# Binder variants against an ACT domain-containing protein

The target is an ACT domain-containing protein from Alphaproteobacteria.

Target sequence: MRAERLTPSTASVCSVETPSPVACFSIQADADPSVMPRVLELFAKRGMIPLRWHADLGGRRRDELTIDLQVDGLDRSKAEQIANAIRQMVAVVNVLTSEKSYA

Starting binder sequence: MSKLERLRNKVLRFLDKKLRQYFPKIEIKISIYPEKDGEKSLLYRIFEVKGDSRELVAFVHLEVDKNDNVIENAVMAEPGIELYEDIKKVLAQ

Predicted starting complex, target first:
Amino acid sequence: MRAERLTPSTASVCSVETPSPVACFSIQADADPSVMPRVLELFAKRGMIPLRWHADLGGRRRDELTIDLQVDGLDRSKAEQIANAIRQMVAVVNVLTSEKSYA
Amino acid sequence: MSKLERLRNKVLRFLDKKLRQYFPKIEIKISIYPEKDGEKSLLYRIFEVKGDSRELVAFVHLEVDKNDNVIENAVMAEPGIELYEDIKKVLAQ
């Protein structure tokens, strides 16, 4: 939960809120230094900060950038809108997005 | 073999078998990242290999707790490929 945790604390009176959906994005791009800043800008201009951000250079010639990130507060429709914006970047090869599920 | 390694390999074997039904050549990259409080992320990125290039066609992100029990997952593949329900079955084994 959690967030939490719980809550300002006084335990027995917690109001239960449905957790915000977490969207996961997996991005394949050319290894261009502009990609990571531009992806971050798409979230920043919406007032969003990724919860997690993992980026790797790979491929045979280290010419491929992969970014896997998670963002709170996006439903499936909004996540797909952002994925489409990322796909429009010339260096981006593909983007997949999914909503996080809890075990 | 550690619990984490058994989990990693179990999911890898499933992804290899499942996705070869759809793509003649694939490459699966696995990354393990430390997270807060002893948690870890296991990230599978699956690429279709086409000649000299490759294209991302699926991902699986598993989050495990400090005891290597899966607590969260996110799964996506290209349209027409169902991974989510199959991953749930694999994790239940």

Every structure and outcome here is a computed prediction, untested by experiment.

## L56W

Problem: Each variant mutates the binder and is compared with its parent, the best design so far. In the starting design, L56 on strand 3 rests against target S26, Q28 and L96, with backbone hydrogen bonds to Q28 and N94. What does L56W do to predicted target engagement?

Solution: Engagement is predicted to be far weaker, so L56 stays. The variant cannot be placed reliably on the target. Tryptophan is probably too large for the space leucine fills.

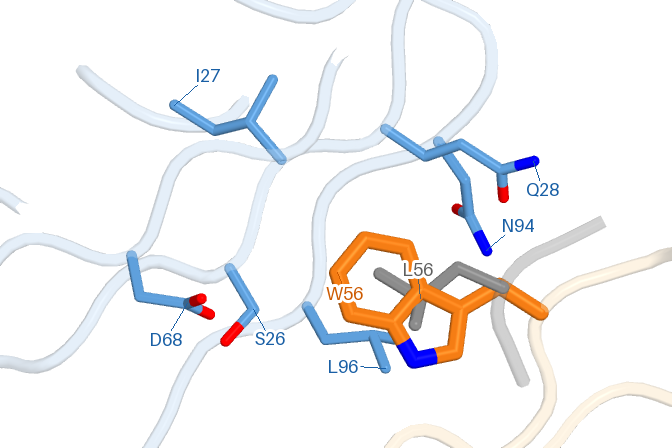
L56W near target S26, Q28, N94 and L96, with the old side chain gray, the new one orange and target residues blue. The close-ups each come from a single predicted structure, whose polar contacts are dashed; the text counts only contacts that most of the models share.

## F47R+N73L

Problem: Binder F47 on strand 2 lies against target Q28 and T66, while binder N73 on strand 4 pairs backbones with target S101. Should F47R+N73L be considered a downgrade?

Solution: Yes, a large predicted downgrade, and neither mutation is kept. No trustworthy complex emerges. Replacing a packed ring with a flexible, charged chain may be costly, but this variant alone cannot divide the blame.

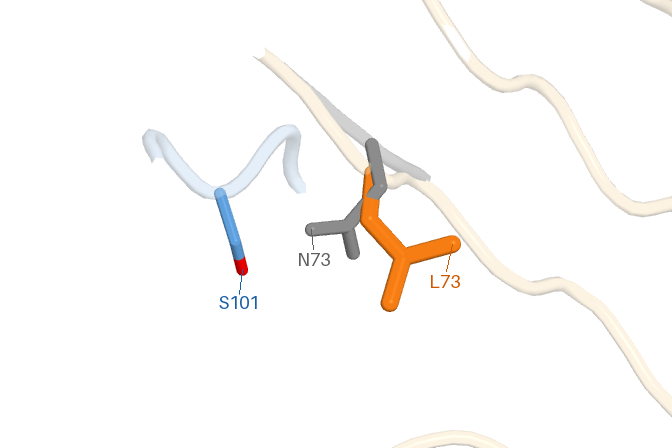
N73L beside target S101, with the variant overlaid on the parent's pose.

## E35L

Problem: Binder E35 on strand 1 packs and forms a salt bridge with target R52, and hydrogen-bonds to target H54. Would E35L be expected to outcompete the parent?

Solution: Plausibly not; the two are modelled as evenly matched, and E35 stays. Leucine still leans on R52 but gives up the polar bonds, which suggests that they add little net benefit.

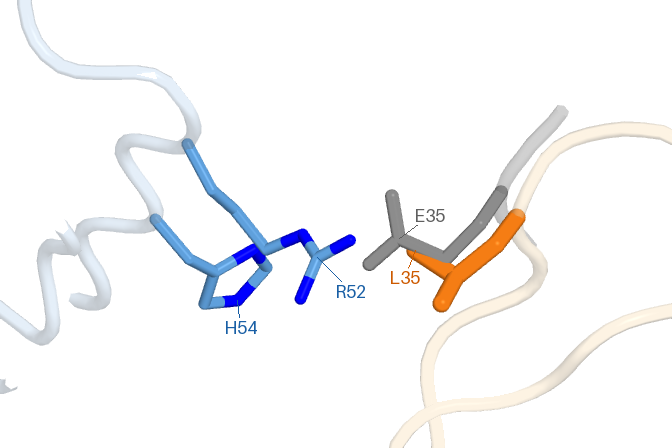
E35L with target R52 and H54.

## A74W

Problem: The small methyl group of binder A74, on strand 4, sits against target C24. Does A74W make predicted binding less effective?

Solution: Yes, predicted binding is much less effective, and A74 stays. The complex becomes too uncertain to read contacts from. The chains probably approach too closely here to admit an indole ring.

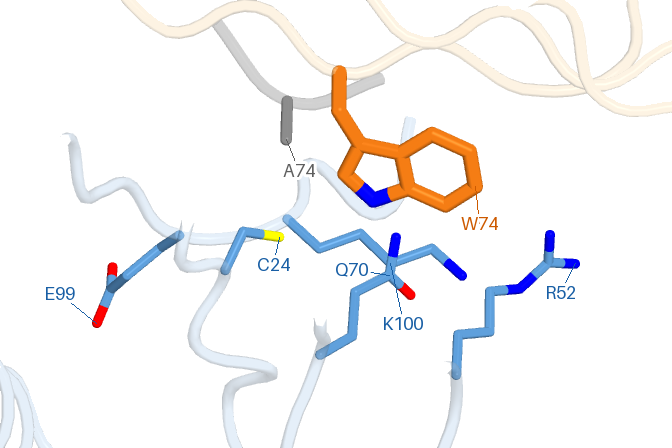
A74W among target C24, R52, Q70, E99 and K100.

## N73L

Problem: Binder N73 shares a backbone hydrogen bond with target S101. What is the predicted consequence of N73L alone for engagement?

Solution: Weaker engagement is predicted, so the parent stands. The backbone bond survives, but binder E35 loses its hydrogen bond to target H54, binder F47 its packing with target T66, and binder E63 its salt bridge to target R52. Leucine gains no contact and may shift how the binder sits, though the local contacts do not show why.

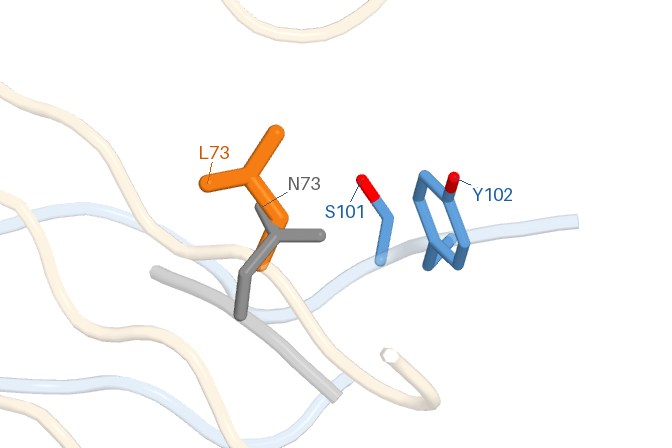
N73L with target S101 and Y102.

## R45E+F47H

Problem: On strand 2, binder R45 forms salt bridges with target D56 and D68, and both packs against and hydrogen-bonds to target T66. Binder F47 touches target Q28 and T66. Is R45E+F47H a step down from the parent?

Solution: Yes, a steep predicted step down, and the pair is dropped. The binder finds no dependable placement. Glutamate facing the target's aspartates probably causes repulsion, although F47H may contribute too.

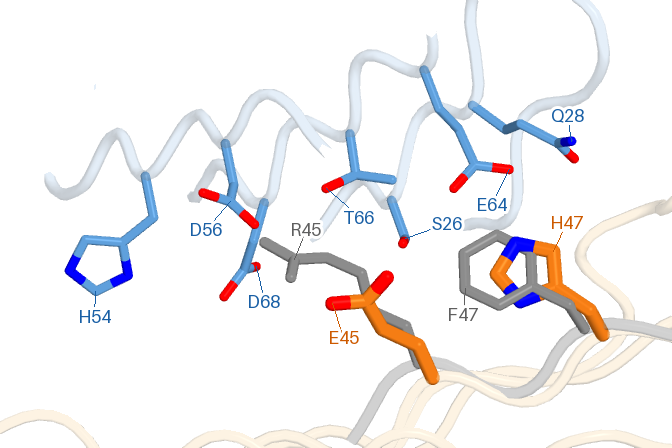
R45E+F47H near target Q28, D56, T66 and D68.

## N73F

Problem: Binder N73 meets target S101 through its backbone alone. Would N73F be expected to outcompete the parent?

Solution: Yes, it is predicted to win, and N73F is carried forward. Phenylalanine keeps the backbone bond and adds packing against target S101 and A103, while binder F59 loses contact with target T97. The flat ring may cover the target's terminal segment in a way that asparagine and leucine do not.

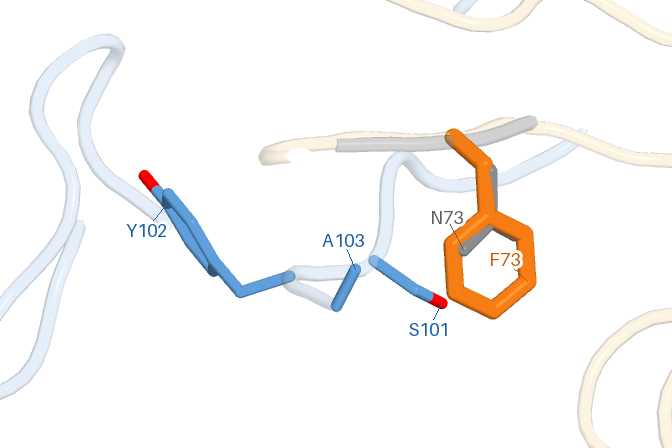
N73F with target S101, Y102 and A103.

## M76G

Problem: Binder M76 on strand 4 lies across target L96, T97 and S98. Does M76G render the binder less effective in the prediction?

Solution: No, it is predicted to bind far more effectively, and M76G joins the parent. Glycine hardly reaches those residues, but binder F59 regains target T97 and binder E78 now packs against target L96. Methionine may have been propping the surfaces apart, so a side chain in contact is not necessarily helping.

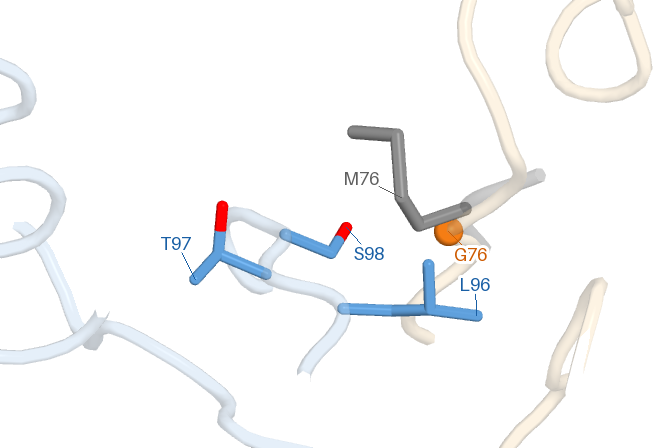
M76G opposite target L96, T97 and S98.

## S31R+E72A

Problem: Binder S31 on strand 1 only grazes target D56. Binder E72 on strand 4 packs against target K100 and Y102 and forms a salt bridge with K100. How should S31R+E72A affect predicted engagement?

Solution: Stronger engagement is predicted, and both mutations are kept. R31 forms a salt bridge with D56, while A72 retains the packing without the charge pair. Binder R45 and E63 gain hydrogen bonds to the target's H54 backbone and Q70, respectively, while binder V70 and F73 lose packing with target A103. The new salt bridge is a plausible cause, but neither mutation is tested alone.

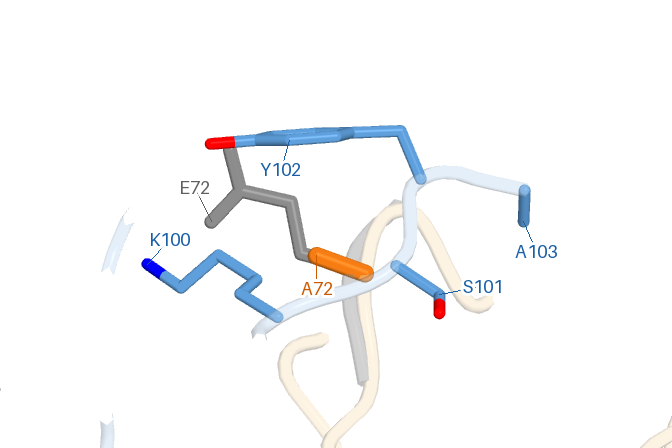
E72A with target K100, S101, Y102 and A103.

## F47Y

Problem: In the current parent, binder F47 packs against target Q28 only. Should F47Y count as a downgrade?

Solution: No, it is essentially a lateral move in the prediction, and F47 stays. Tyrosine keeps the Q28 contact. Binder Y33 gains packing with target D56, while binder R45 loses its bond to the target's H54 backbone. The added hydroxyl appears to find no useful partner.

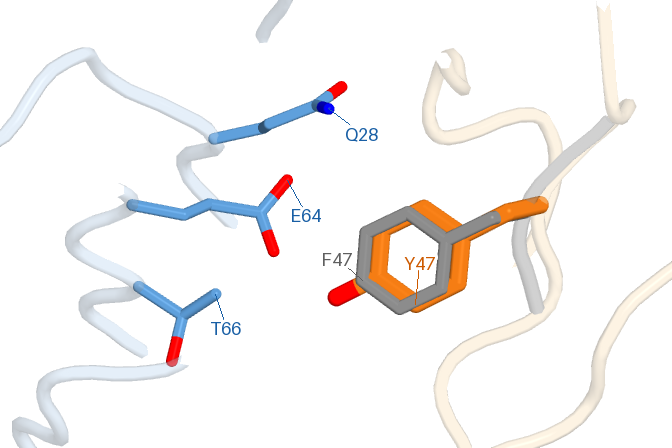
F47Y near target Q28, E64 and T66.

## R54H

Problem: Binder R54 on strand 3 makes a backbone hydrogen bond to target Q28 and a salt bridge with target E64. Is R54H predicted to beat the parent?

Solution: Plausibly not; they look evenly matched, and R54 stays. Histidine keeps the backbone bond and meets E64 through packing and a hydrogen bond, while binder K29 takes up a salt bridge with E64. These replacements may offset the lost charge.

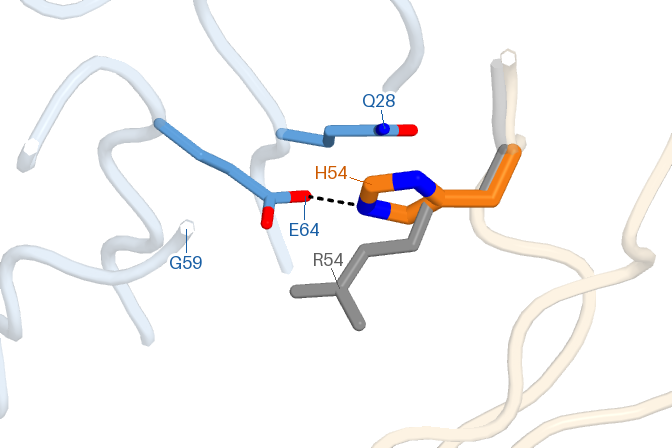
R54H with target Q28, G59 and E64.

## R45S

Problem: Binder R45 pairs with the charges of target D56 and D68, contacts target T66 and hydrogen-bonds to the target's H54 backbone. Does R45S make predicted binding less effective?

Solution: No, predicted binding is about equally effective, and the parent stands. Serine scarcely reaches T66, but its neighbours adjust. Binder K29 pairs with D56, binder R31 switches from D56 to D68, and binder L43 packs against H54, although binder Y33 loses its bond to D56. Nearby positive residues seem able to cover for the missing arginine.

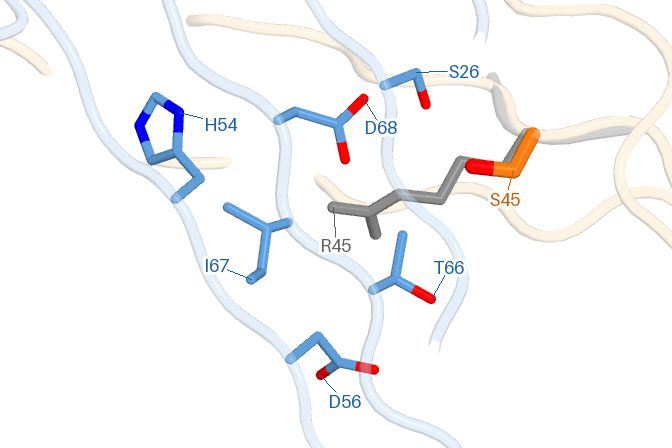
R45S facing target H54, D56, T66 and D68.

## F47Y+H61L

Problem: Binder F47 rests on target Q28, and binder H61 on strand 3 now only brushes target R52, H54 and Q70. What does F47Y+H61L mean for predicted engagement?

Solution: Little change is predicted, so neither mutation is kept. Y47 holds Q28, L61 lies at the edge of contact with target C24 and Q70, and binder R45 again loses its bond to the H54 backbone. Since F47Y alone is also neutral, position 61 probably contributes little in this parent.

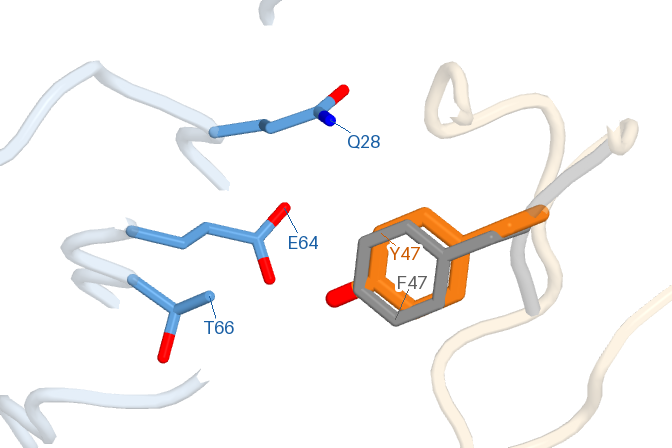
F47Y, from F47Y+H61L, with target Q28, E64 and T66.

## F47Y+E78K

Problem: Binder F47 touches target Q28, while binder loop residue E78 hydrogen-bonds to target N94 and packs against target L96. Is F47Y+E78K a downgrade?

Solution: No, it is predicted to be about level, and the parent is retained. Y47 behaves as it does alone, and K78 makes only glancing contact with N94 and L96. The glutamate's contacts therefore look dispensable.

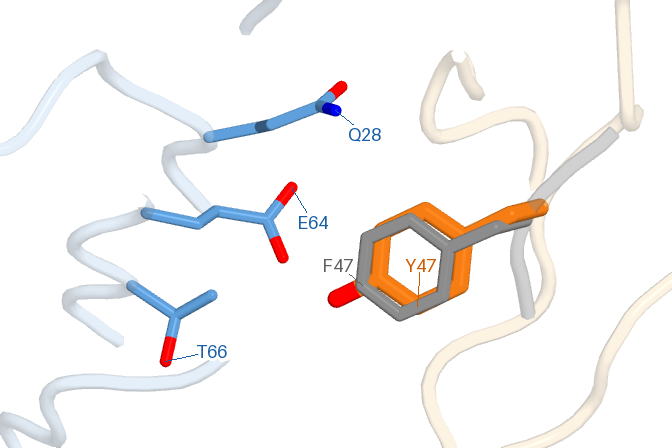
F47Y, from F47Y+E78K, with target Q28, E64 and T66.

## Y33H

Problem: Binder Y33 on strand 1 lies against target H54 and hydrogen-bonds to target D56. Would Y33H be expected to outcompete the parent?

Solution: Probably not; the prediction is roughly a tie, and Y33 stays. Histidine preserves the H54 packing without the D56 bond. A smaller ring seems sufficient, perhaps because binder R31 and R45 already engage that aspartate.

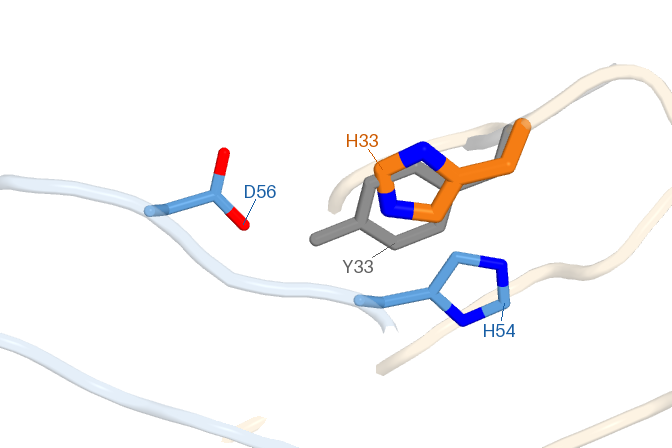
Y33H with target H54 and D56.

## L43R+A72V

Problem: Binder L43 on strand 2 touches target D68, and binder A72 sits against target K100 and Y102. Does L43R+A72V make predicted binding less effective?

Solution: Yes, predicted binding is less effective, and both mutations are dropped. The packing persists, R43 hydrogen-bonds to target H54, and binder A74 reaches K100. However, binder Y33 loses its hydrogen bond to target D56, and binder E35 and R45 lose theirs to H54. Arginine may disturb this polar network, though valine's share is unknown.

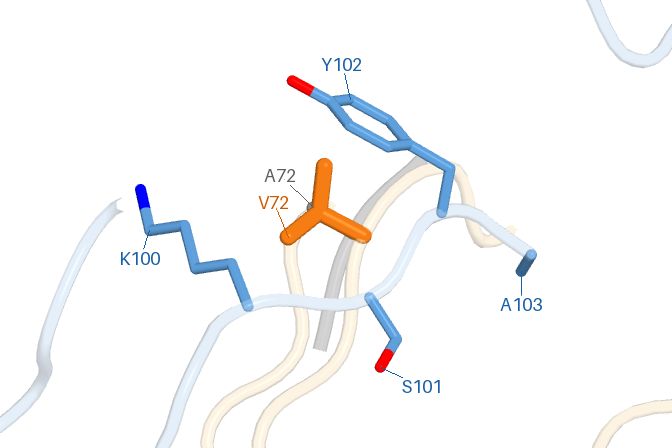
A72V with target K100, S101, Y102 and A103.

## F73I

Problem: Binder F73 pairs backbones with target S101 and also packs against it. What is the predicted effect of F73I on engagement?

Solution: Essentially no change is predicted, and F73 stays. Isoleucine keeps only the backbone bond, and binder E78 loses packing with target L96. The ring thus seems unnecessary in this parent, where it no longer packs against target A103. The contacts do not explain why isoleucine is tolerated here while leucine hurts the starting design.

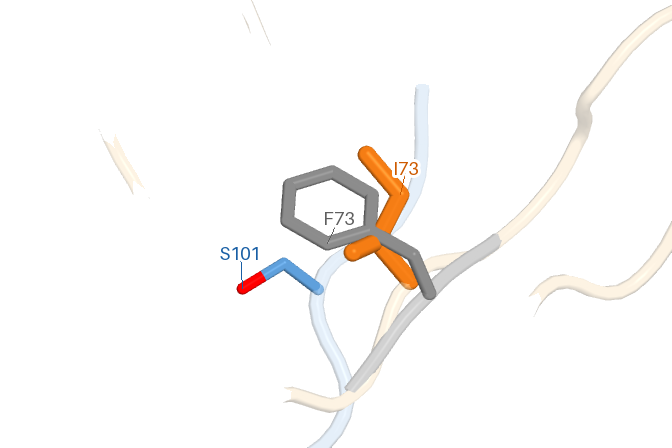
F73I beside target S101.

## R31H+E63F

Problem: Binder R31 forms a salt bridge with target D56. Binder E63 on strand 3 packs against target R52, forms salt bridges with R52 and target K100, and hydrogen-bonds to target Q70. Should R31H+E63F be considered a downgrade?

Solution: Yes, it is a predicted downgrade, and the parent stands. H31 rests on D56, and F63 on R52 and K100, but the polar bonds are gone. Packing seems a poor substitute for charge pairing at one or both positions.

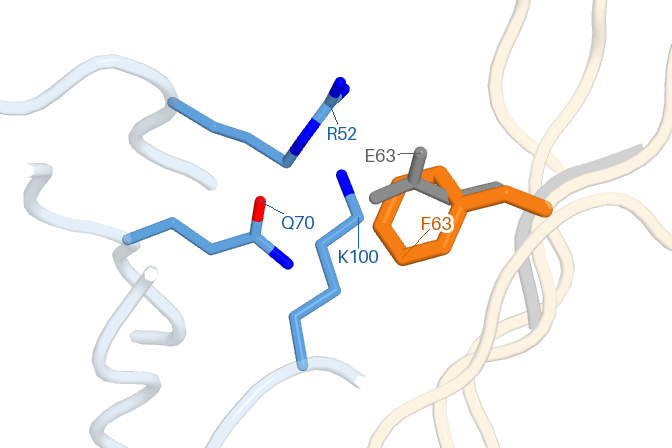
E63F among target R52, Q70 and K100.

## R45F

Problem: Binder R45 links target D56, D68, T66 and the H54 backbone. Would R45F be expected to outcompete the parent?

Solution: No, it is predicted to lose, and R45 stays. Phenylalanine makes no lasting target contact, and binder E35, L43 and F47 lose contacts with target H54, D68 and Q28, respectively. Binder K29 pairs with target E64 and binder L42 touches target R52, but binder K40 brings a like charge close to R52. Since serine is tolerated, the likely trouble is a rigid, nonpolar ring in a polar site.

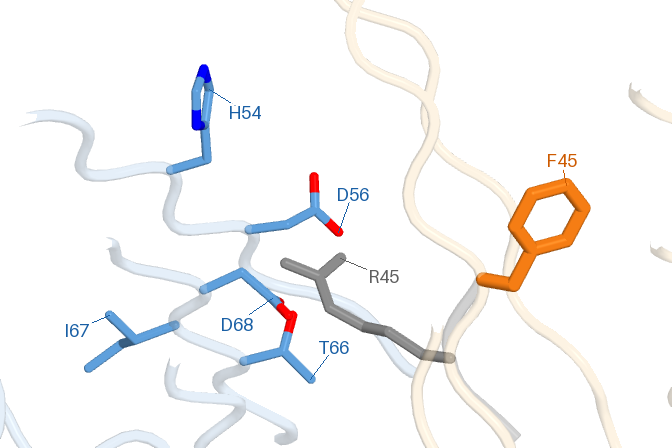
R45F facing target H54, D56, T66 and D68.

## What this target wants from a binder

The best design carries S31R+E72A+N73F+M76G. It is predicted to bind far better than the start, with a confidently modelled interface.

Final binder sequence: MSKLERLRNKVLRFLDKKLRQYFPKIEIKIRIYPEKDGEKSLLYRIFEVKGDSRELVAFVHLEVDKNDNVIAFAVGAEPGIELYEDIKKVLAQ

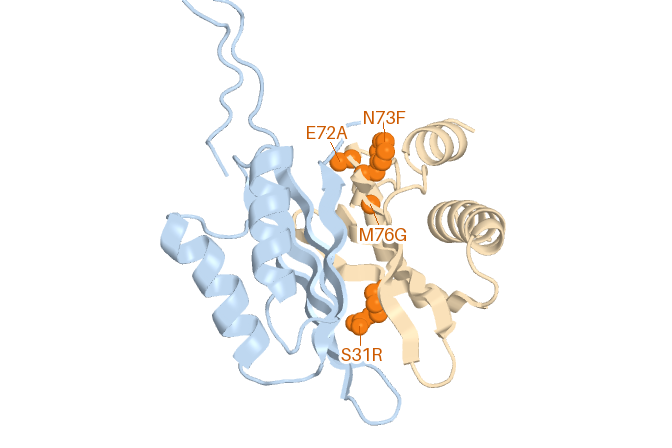
The final complex, with the target pale blue, the binder pale orange and side chains that differ from the start as orange spheres.

The predictions favor a close fit against the target's strands. Binder L56 and F59 supply hydrophobic packing around target S26 and L96, although F59 is never varied. Small residues suit binder positions 74 and 76, and glycine at 76 gives the clearest gain. Binder I71 and F73 pair backbones with target A103 and S101. Phenylalanine at 73 improves on asparagine, and isoleucine matches it in the final background.

They also favor complementary charges, with binder R31 and R45 facing target D56 and D68, and binder E63 facing target R52 and K100. The evidence for positions 31 and 63 comes only from paired mutations, and serine can serve at 45 with R31 present. Binder positions 33, 35, 54, 61 and 78 tolerate the replacements tried, and 47 accepts tyrosine.

The predictions argue against tryptophan at binder positions 56 or 74, methionine at 76, leucine at 73 and phenylalanine at 45. With less certainty about the individual mutations, they also disfavor a negative charge at 45, arginine or histidine at 47, and the pairs L43R+A72V and R31H+E63F.